The target is a DUF2059 domain-containing protein from an unclassified Leisingera, possibly just one domain of it.

Target sequence: MAGVNEDLEFIVTETVTAELFEAALQSQRQLILSAMNNDLQEKGIRVSDLDSFMDIIMEEFVASFTEEMQKRTKDIYLDLFTKSEIQGIAAFYQTAPGQALIQKTPALMTRGADMGREVGRSSVSKLMPRVTRRMEEEGIIIDSPSVTDKLLNAFN

Its site is helical, with nonpolar side chains interspersed among polar and charged ones. A 65-residue minibinder meets it through its first and third helices.

Starting binder: FSFSFFDYFLDFILEQLYNKSKNEKNKKRIEKVKSDLQKYQLGGGDDDDLKEILEQIFEVFFDLD

This is the structural model for those sequences.
Amino acid sequence: MAGVNEDLEFIVTETVTAELFEAALQSQRQLILSAMNNDLQEKGIRVSDLDSFMDIIMEEFVASFTEEMQKRTKDIYLDLFTKSEIQGIAAFYQTAPGQALIQKTPALMTRGADMGREVGRSSVSKLMPRVTRRMEEEGIIIDSPSVTDKLLNAFN
Amino acid sequence: FSFSFFDYFLDFILEQLYNKSKNEKNKKRIEKVKSDLQKYQLGGGDDDDLKEILEQIFEVFFDLD
């Protein structure tokens, strides 16, 4: 019978992966590449294959980040879940639906982030007239546009 | 959403560079970049602001040794 440590190792190895984090970085790839190239050009350094050079650097940082995230995720599981629940979660991830969820999580996260931006933008447009009306009714005045912007960002 | 994965990843990189830095000059450079990143994250800057932060990260990374 697998112990809780074996179940946790399986869970984090399957769900907290370098592939997940690399996929999350793809939307920023061109910006990252441009920034690295600008710095190298400023230093007069030439690289024969800039894309491969960036891949090596990012792979090493992502590997280190993944390892740290796996350690912290195990601690979170031990804090939040019983041994029986951890066993059940590990067993679920061994099923076909469990594996499908793991494989599709990067797409879910991308689509979730897109939805969050859309909902947040819509919510702010509905919220601020109501907040403004209540402030006027109660005689509350904010004399700093920066504070207003920070409040809007806090709701995102 | 203002604290996306990319934001956490950049914070992680800067912490690693800080811990590996051998001298106070580089640690102060890294602290400056961390402060600029935090301002970007709170103020919602644009891609040009983010690109400048990334350039500073690479600058520190290539100078760390």

All structures and binding effects here are computed, not observed. Each variant is compared with the incumbent, the best design so far, and every swap is in the binder.

Problem. E55 hydrogen-bonds to target N38, and F62 packs against target M36, L40, K43, F53 and I57. True or false: with E55→Y + F62→Q, predicted binding falls below the incumbent's.

Solution. True, far below, and no reliable pose emerges. Glutamine probably suits that largely oily patch poorly, though the lost hydrogen bond may also matter.

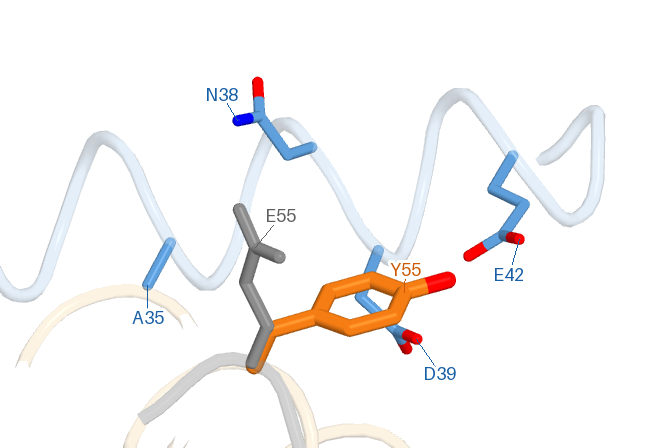
E55→Y overlaid on the incumbent's pose near target A35, N38, D39 and E42, with the old side chain gray, the new orange and the target blue. Each close-up shows one of several predicted models, with close polar atoms joined by dashes; a bond that most other predictions lack is treated as absent in the text.

Problem. F9 contacts target L25, M58, F61, V62 and F65; F12 contacts target S64, F65 and E68. If the incumbent acquires F9→A + F12→Y, which way does predicted binding move?

Solution. Downward. Y12 gains a hydrogen bond to target S64, but A9 reaches only target F61 and F65, and binder F5 shifts toward target L20. Alanine likely leaves a nonpolar hollow underfilled.

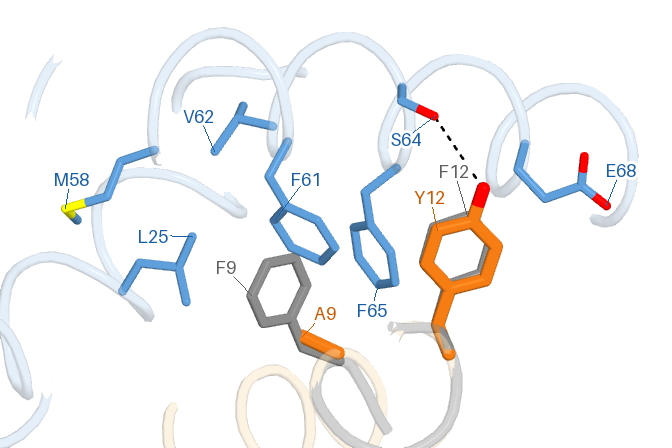
F9→A + F12→Y beside target L25, F61, S64 and F65.

Problem. I13 touches target F61, D47 grazes target L31, E55 bonds to target N38, and F58 lies against target I32, A35, M36 and D39. What consequence does I13→M + D47→F + E55→D + F58→Y have?

Solution. Predicted binding becomes far weaker, with no dependable pose. Burying a hydroxyl at 58 or shortening the reach at 55 could be costly, but neither is isolated.

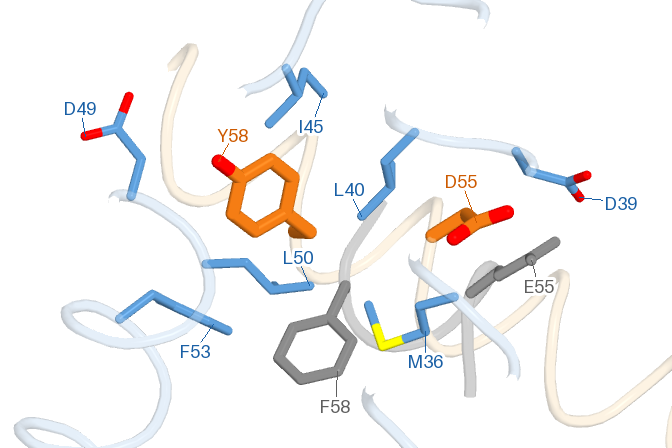
F58→Y + E55→D near target M36, D39, L40 and F53.

Problem. D47 brushes target L31, while L54 rests on target L31, I32 and A35. True or false: D47→P + L54→G lowers predicted binding.

Solution. True, greatly, and the model cannot place the binder confidently. Glycine removes the packing side chain, and both new residues can destabilize a helix.

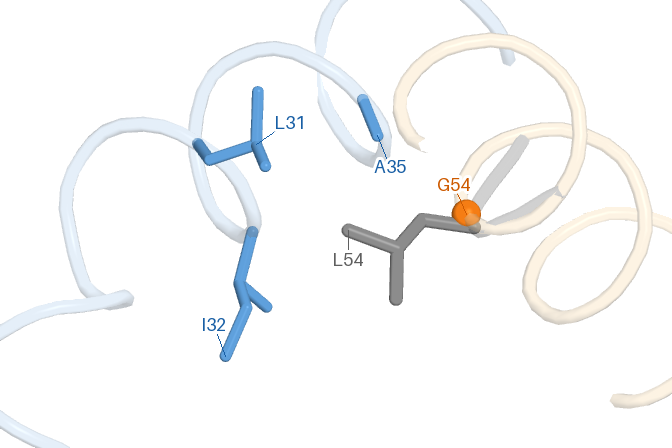
L54→G overlaid on the incumbent's pose beside target L31, I32 and A35.

Problem. F12 covers target S64, F65 and E68, and binder F61 meets target I57 and F61. Given F12→R + F61→A, where does predicted binding go?

Solution. Sharply downward, leaving no trustworthy pose. Arginine might pair with target E68, but losing aromatic packing on both binding helices probably outweighs that.

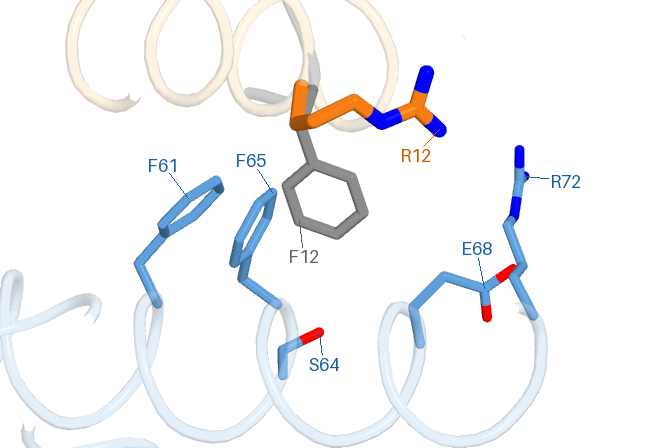
F12→R near target S64, F65, E68 and R72.

Problem. F9 still sits among target L25, M58, F61, V62 and F65, with F12 against target S64, F65 and E68. What does F9→M + F12→Y do to binding?

Solution. It is predicted to strengthen, and this variant becomes the incumbent. M9 contacts target F21, L25, F61 and F65, while Y12 hydrogen-bonds to target S64. The earlier alanine variant also had Y12, so position 9 explains the difference between them: flexible methionine seems to fill space that alanine cannot. Which swap improves on the start remains unresolved.

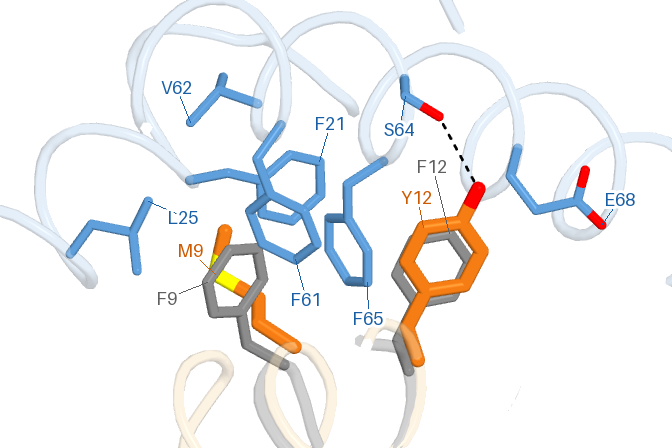
F9→M + F12→Y beside target F21, L25, F61, S64 and F65.

Problem. K51 lies along target L31, S34 and A35, bonding to S34. E59 sits near the similarly charged target D39 and E42. True or false: K51→H + E59→S weakens predicted binding.

Solution. False; it improves, and both swaps carry forward. H51 keeps lysine's contacts and adds a hydrogen bond to the backbone of target A35. S59 sheds the negative charge and bonds to target K43. Either relieved repulsion or new bonding could be responsible.

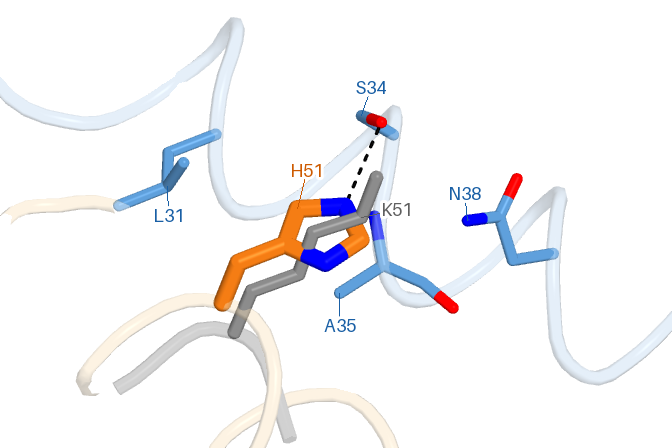
K51→H beside target L31, S34, A35 and N38.

Problem. Neither F3, in a loop, nor Q56, on the third helix, touches the target steadily. If the incumbent takes F3→D + Q56→K, which way does predicted binding move?

Solution. Essentially nowhere, so the incumbent stays. Binder S2 now meets target A24, but both new side chains remain off the interface, where charge seems easily accommodated.

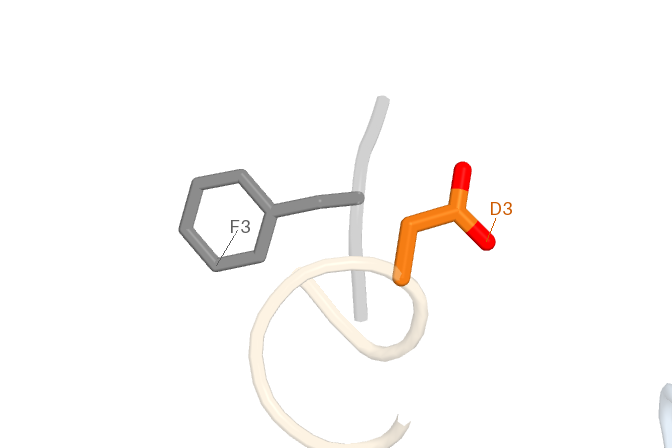
F3→D, with no target residue near enough to draw.

Problem. L54 packs against target L31 and I32, and S59 bonds to target K43. What follows from L54→I + S59→I?

Solution. Predicted binding becomes much weaker. I54 keeps leucine's partners and adds target A35, so its contacts offer no explanation. I59 sets a nonpolar group against target D39 and gives up the K43 bond, while binder E55 loses target A35 and N38. Disruption of this polar edge is the likelier cause.

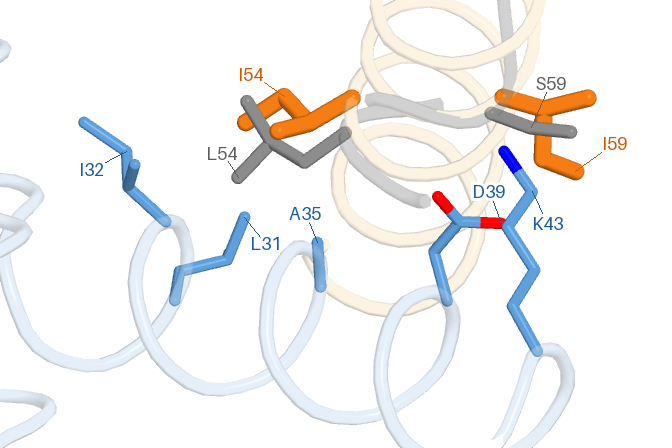
L54→I + S59→I near target L31, I32, D39 and K43.

Problem. F3 has no steady partner, Y8 skims target F65, I13 touches target F61, and L54 meets target L31 and I32. True or false: F3→D + Y8→A + I13→A + L54→V reduces predicted binding.

Solution. False; it rises, making this variant the incumbent. D3 stays clear, A8 still skims target F65, A13 still touches target F61, and V54 contacts target L31 and A35. Binder Y12 and S59 engage target S64 and K43 further, although E55 loses its bond to target N38 and F58 loses some packing. Smaller side chains may let the helices settle better, but no single swap earns the credit.

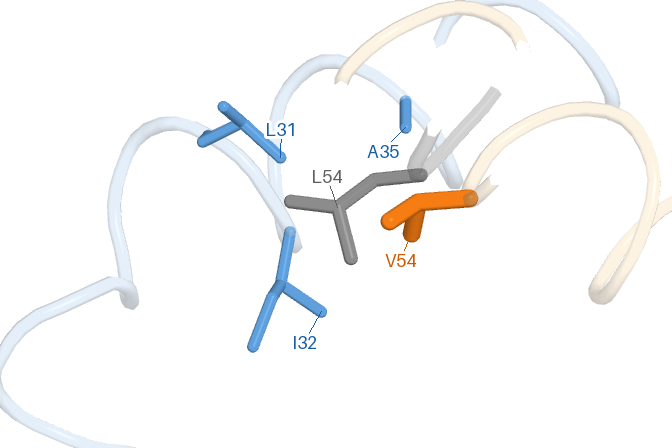
L54→V beside target L31, I32 and A35.

Problem. Y12 bonds to target S64, E15 has no steady partner, L50 rests on target L31, and binder F61 grazes target I57. With Y12→F + E15→D + L50→N + F61→P, where does predicted binding head?

Solution. Far downward, without a credible pose. Proline may distort the third helix, asparagine is a poor partner for leucine, and phenylalanine cannot make tyrosine's hydrogen bonds.

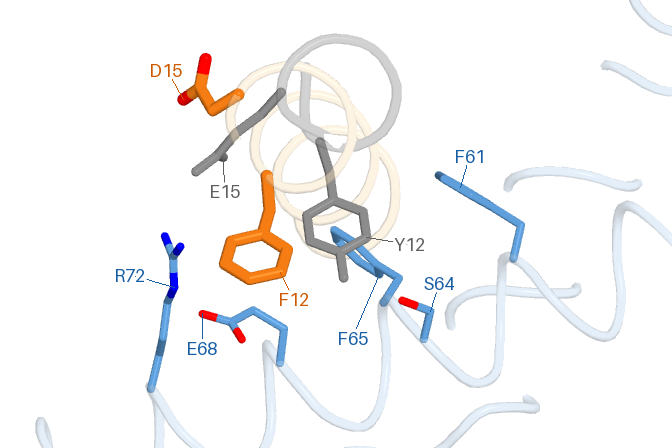
Y12→F + E15→D overlaid on the incumbent's pose near target F61, S64, F65 and E68.

Problem. F6 contacts target L25, Q28 and I32, whereas D48 makes no lasting contact. What consequence does F6→L + D48→E have?

Solution. Little or none is predicted, and the incumbent stands. L6 retains only target Q28, and E48 stays clear. Binder V54 picks up target I32, perhaps compensating for the missing ring.

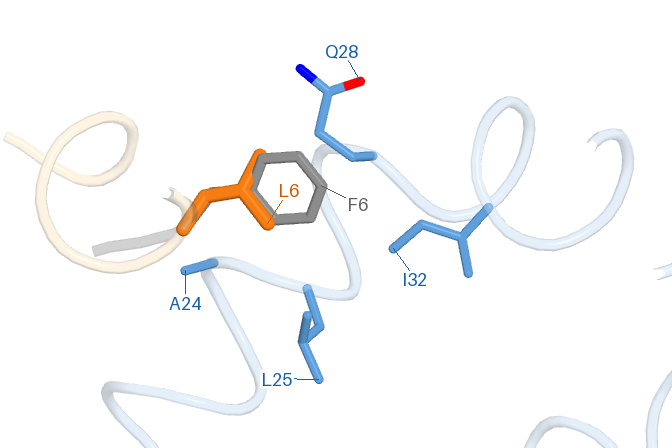
F6→L near target A24, L25, Q28 and I32.

Problem. F5 touches target F21, Y12 bonds to target S64, E15 lacks a steady partner, and D47 brushes target L31. True or false: F5→Y + Y12→F + E15→D + D47→K costs predicted binding.

Solution. False; it is about level, and nothing carries forward. Y5 adds target L20, F12 keeps its packing without hydrogen bonds, and D15 and K47 remain peripheral. The ring at 12 thus seems more important than its hydroxyl. Since Y12→F + E15→D is tolerated here, suspicion for the earlier collapse falls on L50→N and F61→P.

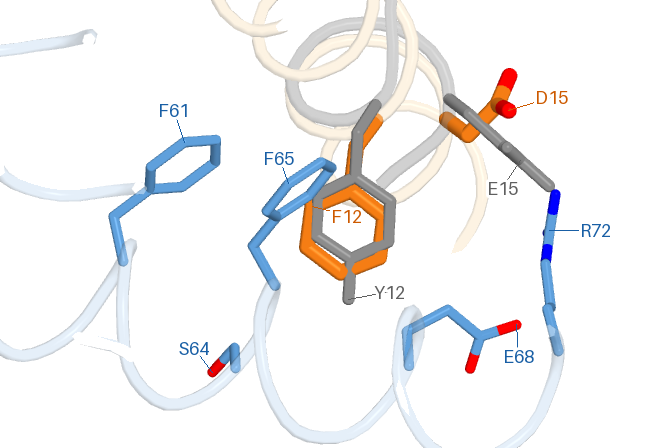
Y12→F + E15→D near target F61, S64, F65 and E68.

Problem. A8 skims target F65, and E55 lies against target A35 and N38, near the negative E42. If the incumbent acquires A8→S + E55→K, which way does predicted binding move?

Solution. It stays roughly flat, so neither swap is kept. S8 remains marginal, while K55 reaches target D39 and forms a salt bridge with E42. Water may screen this charge pair, leaving little net gain.

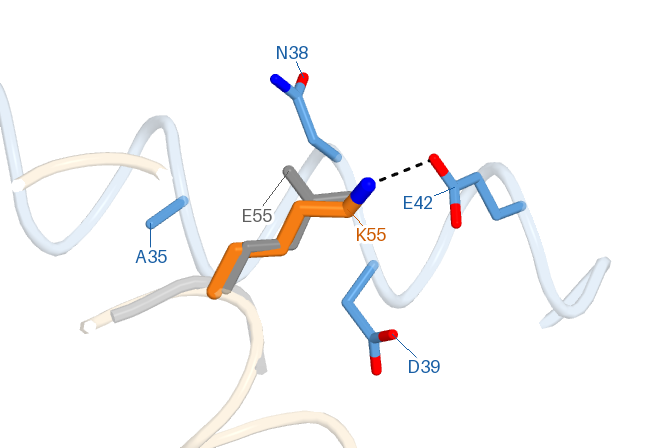
E55→K beside target A35, N38, D39 and E42.

Problem. F5 packs against target F21, and A8 just reaches target F65. What effect does F5→A + A8→S have?

Solution. Predicted binding hardly changes, and the incumbent remains. A5 only brushes target F21 and A24, S8 stays marginal, and binder S2 gains target A24. The ring at 5 appears dispensable.

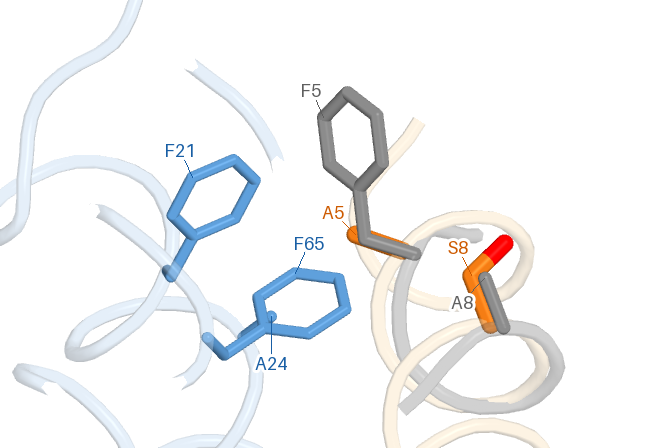
F5→A + A8→S near target F21, A24 and F65.

Problem. A13 touches target F61, L50 rests on target L31, H51 bonds to target S34 and A35, and binder F61 grazes target I57. True or false: A13→E + L50→H + H51→T + F61→Y weakens predicted binding.

Solution. True, by a wide margin. H50 and T51 scarcely reach target L31, and the hydrogen bonds from 51 vanish. Y61 still grazes target I57, while E13 puts a charge against target F61. Lost packing and misplaced polarity may both contribute.

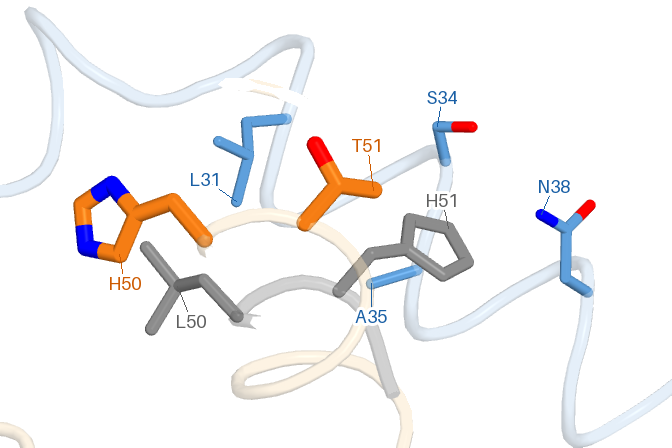
H51→T + L50→H near target L31, S34 and A35.

Problem. M9 nestles among target F21, L25, F61 and F65, and L50 meets target L31. H51 bonds to target S34 and A35, and S59 to target D39 and K43. Given M9→R + L50→V + H51→M + S59→E, where does predicted binding go?

Solution. Steeply downward, with no convincing pose. Plausible causes include burying arginine in an oily hollow, removing histidine's hydrogen bonds and returning an acid beside target D39.

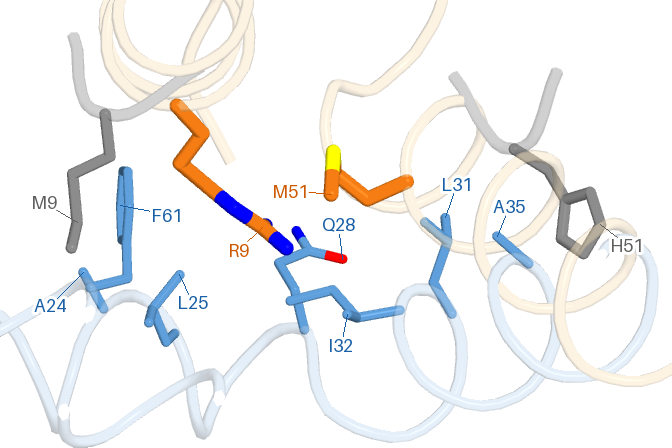
M9→R + H51→M overlaid on the incumbent's pose near target L25, L31, A35 and F61.

Problem. D47 brushes target L31, and E55 contacts target A35 and N38 near E42. What consequence does D47→Q + E55→K have?

Solution. Predicted binding is about unchanged, so the incumbent holds. Q47 only skims target Q28 and L31. K55 again pairs with target E42, and again the salt bridge brings no evident benefit.

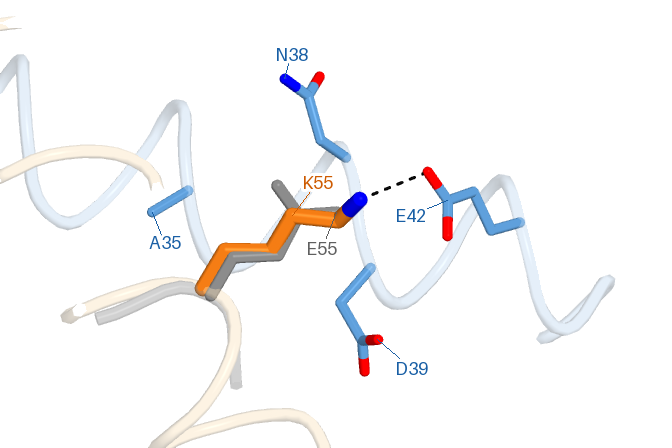
E55→K with target A35, N38, D39 and E42.

Problem. V54 packs against target L31 and A35, and F58 against target I32, M36 and I57. True or false: V54→A + F58→L lowers predicted binding.

Solution. True, substantially. A54 barely reaches its partners, and L58 contacts only target A35 and M36. Binder F6 also loses target I32, and H51 loses target L31. Shrinking both neighbors probably leaves the middle of the interface underpacked.

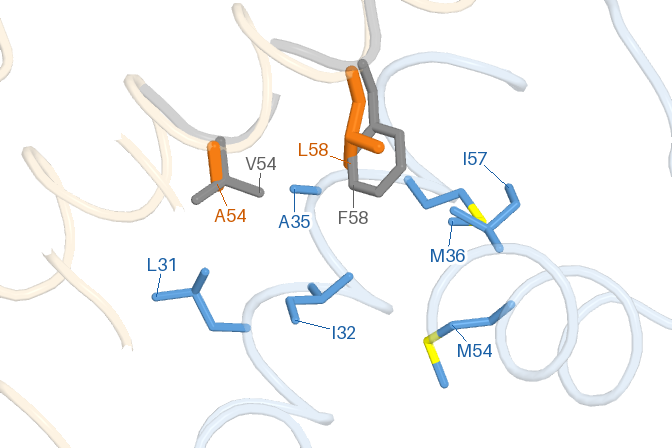
F58→L + V54→A near target L31, I32, A35, M36 and I57.

The best design overall carries F3→D + Y8→A + F9→M + F12→Y + I13→A + K51→H + L54→V + E59→S. It has a confidently modelled interface and is predicted to bind far better than the start.

Final binder: FSDSFFDAMLDYALEQLYNKSKNEKNKKRIEKVKSDLQKYQLGGGDDDDLHEIVEQIFSVFFDLD

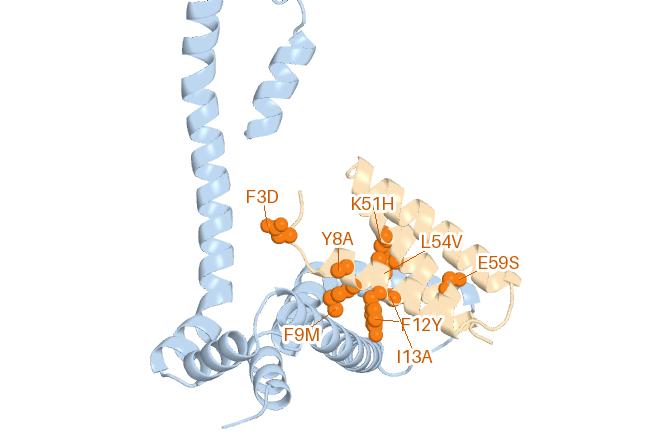
The final complex, with the target pale blue, the binder pale orange and side chains changed from the start shown as orange spheres.

The predictions favor continuous nonpolar packing bordered by hydrogen bonds, though grouped swaps leave individual contributions uncertain. On the binder's first helix, they favor a substantial nonpolar residue such as methionine at 9, among target F21, L25, F61 and F65, and an aromatic ring at 12. On the third, they favor leucine at 50 and valine at 54 against target L31, with phenylalanines at 58 and 62 around target M36. Binder F61 also seems worth keeping despite its light contact.

At the polar border, the favored residues are histidine at 51 for target S34 and A35, and serine at 59 for target D39 and K43, with binder D63 also pairing with K43. Binder positions 3, 5, 8, 15, 48 and 56 appear tolerant, and 55 accepts either charge. The predictions argue against charging or hollowing out position 9, shrinking 54 and 58 together, putting an acid or a bulky nonpolar group at 59, and placing proline or glycine in the third helix.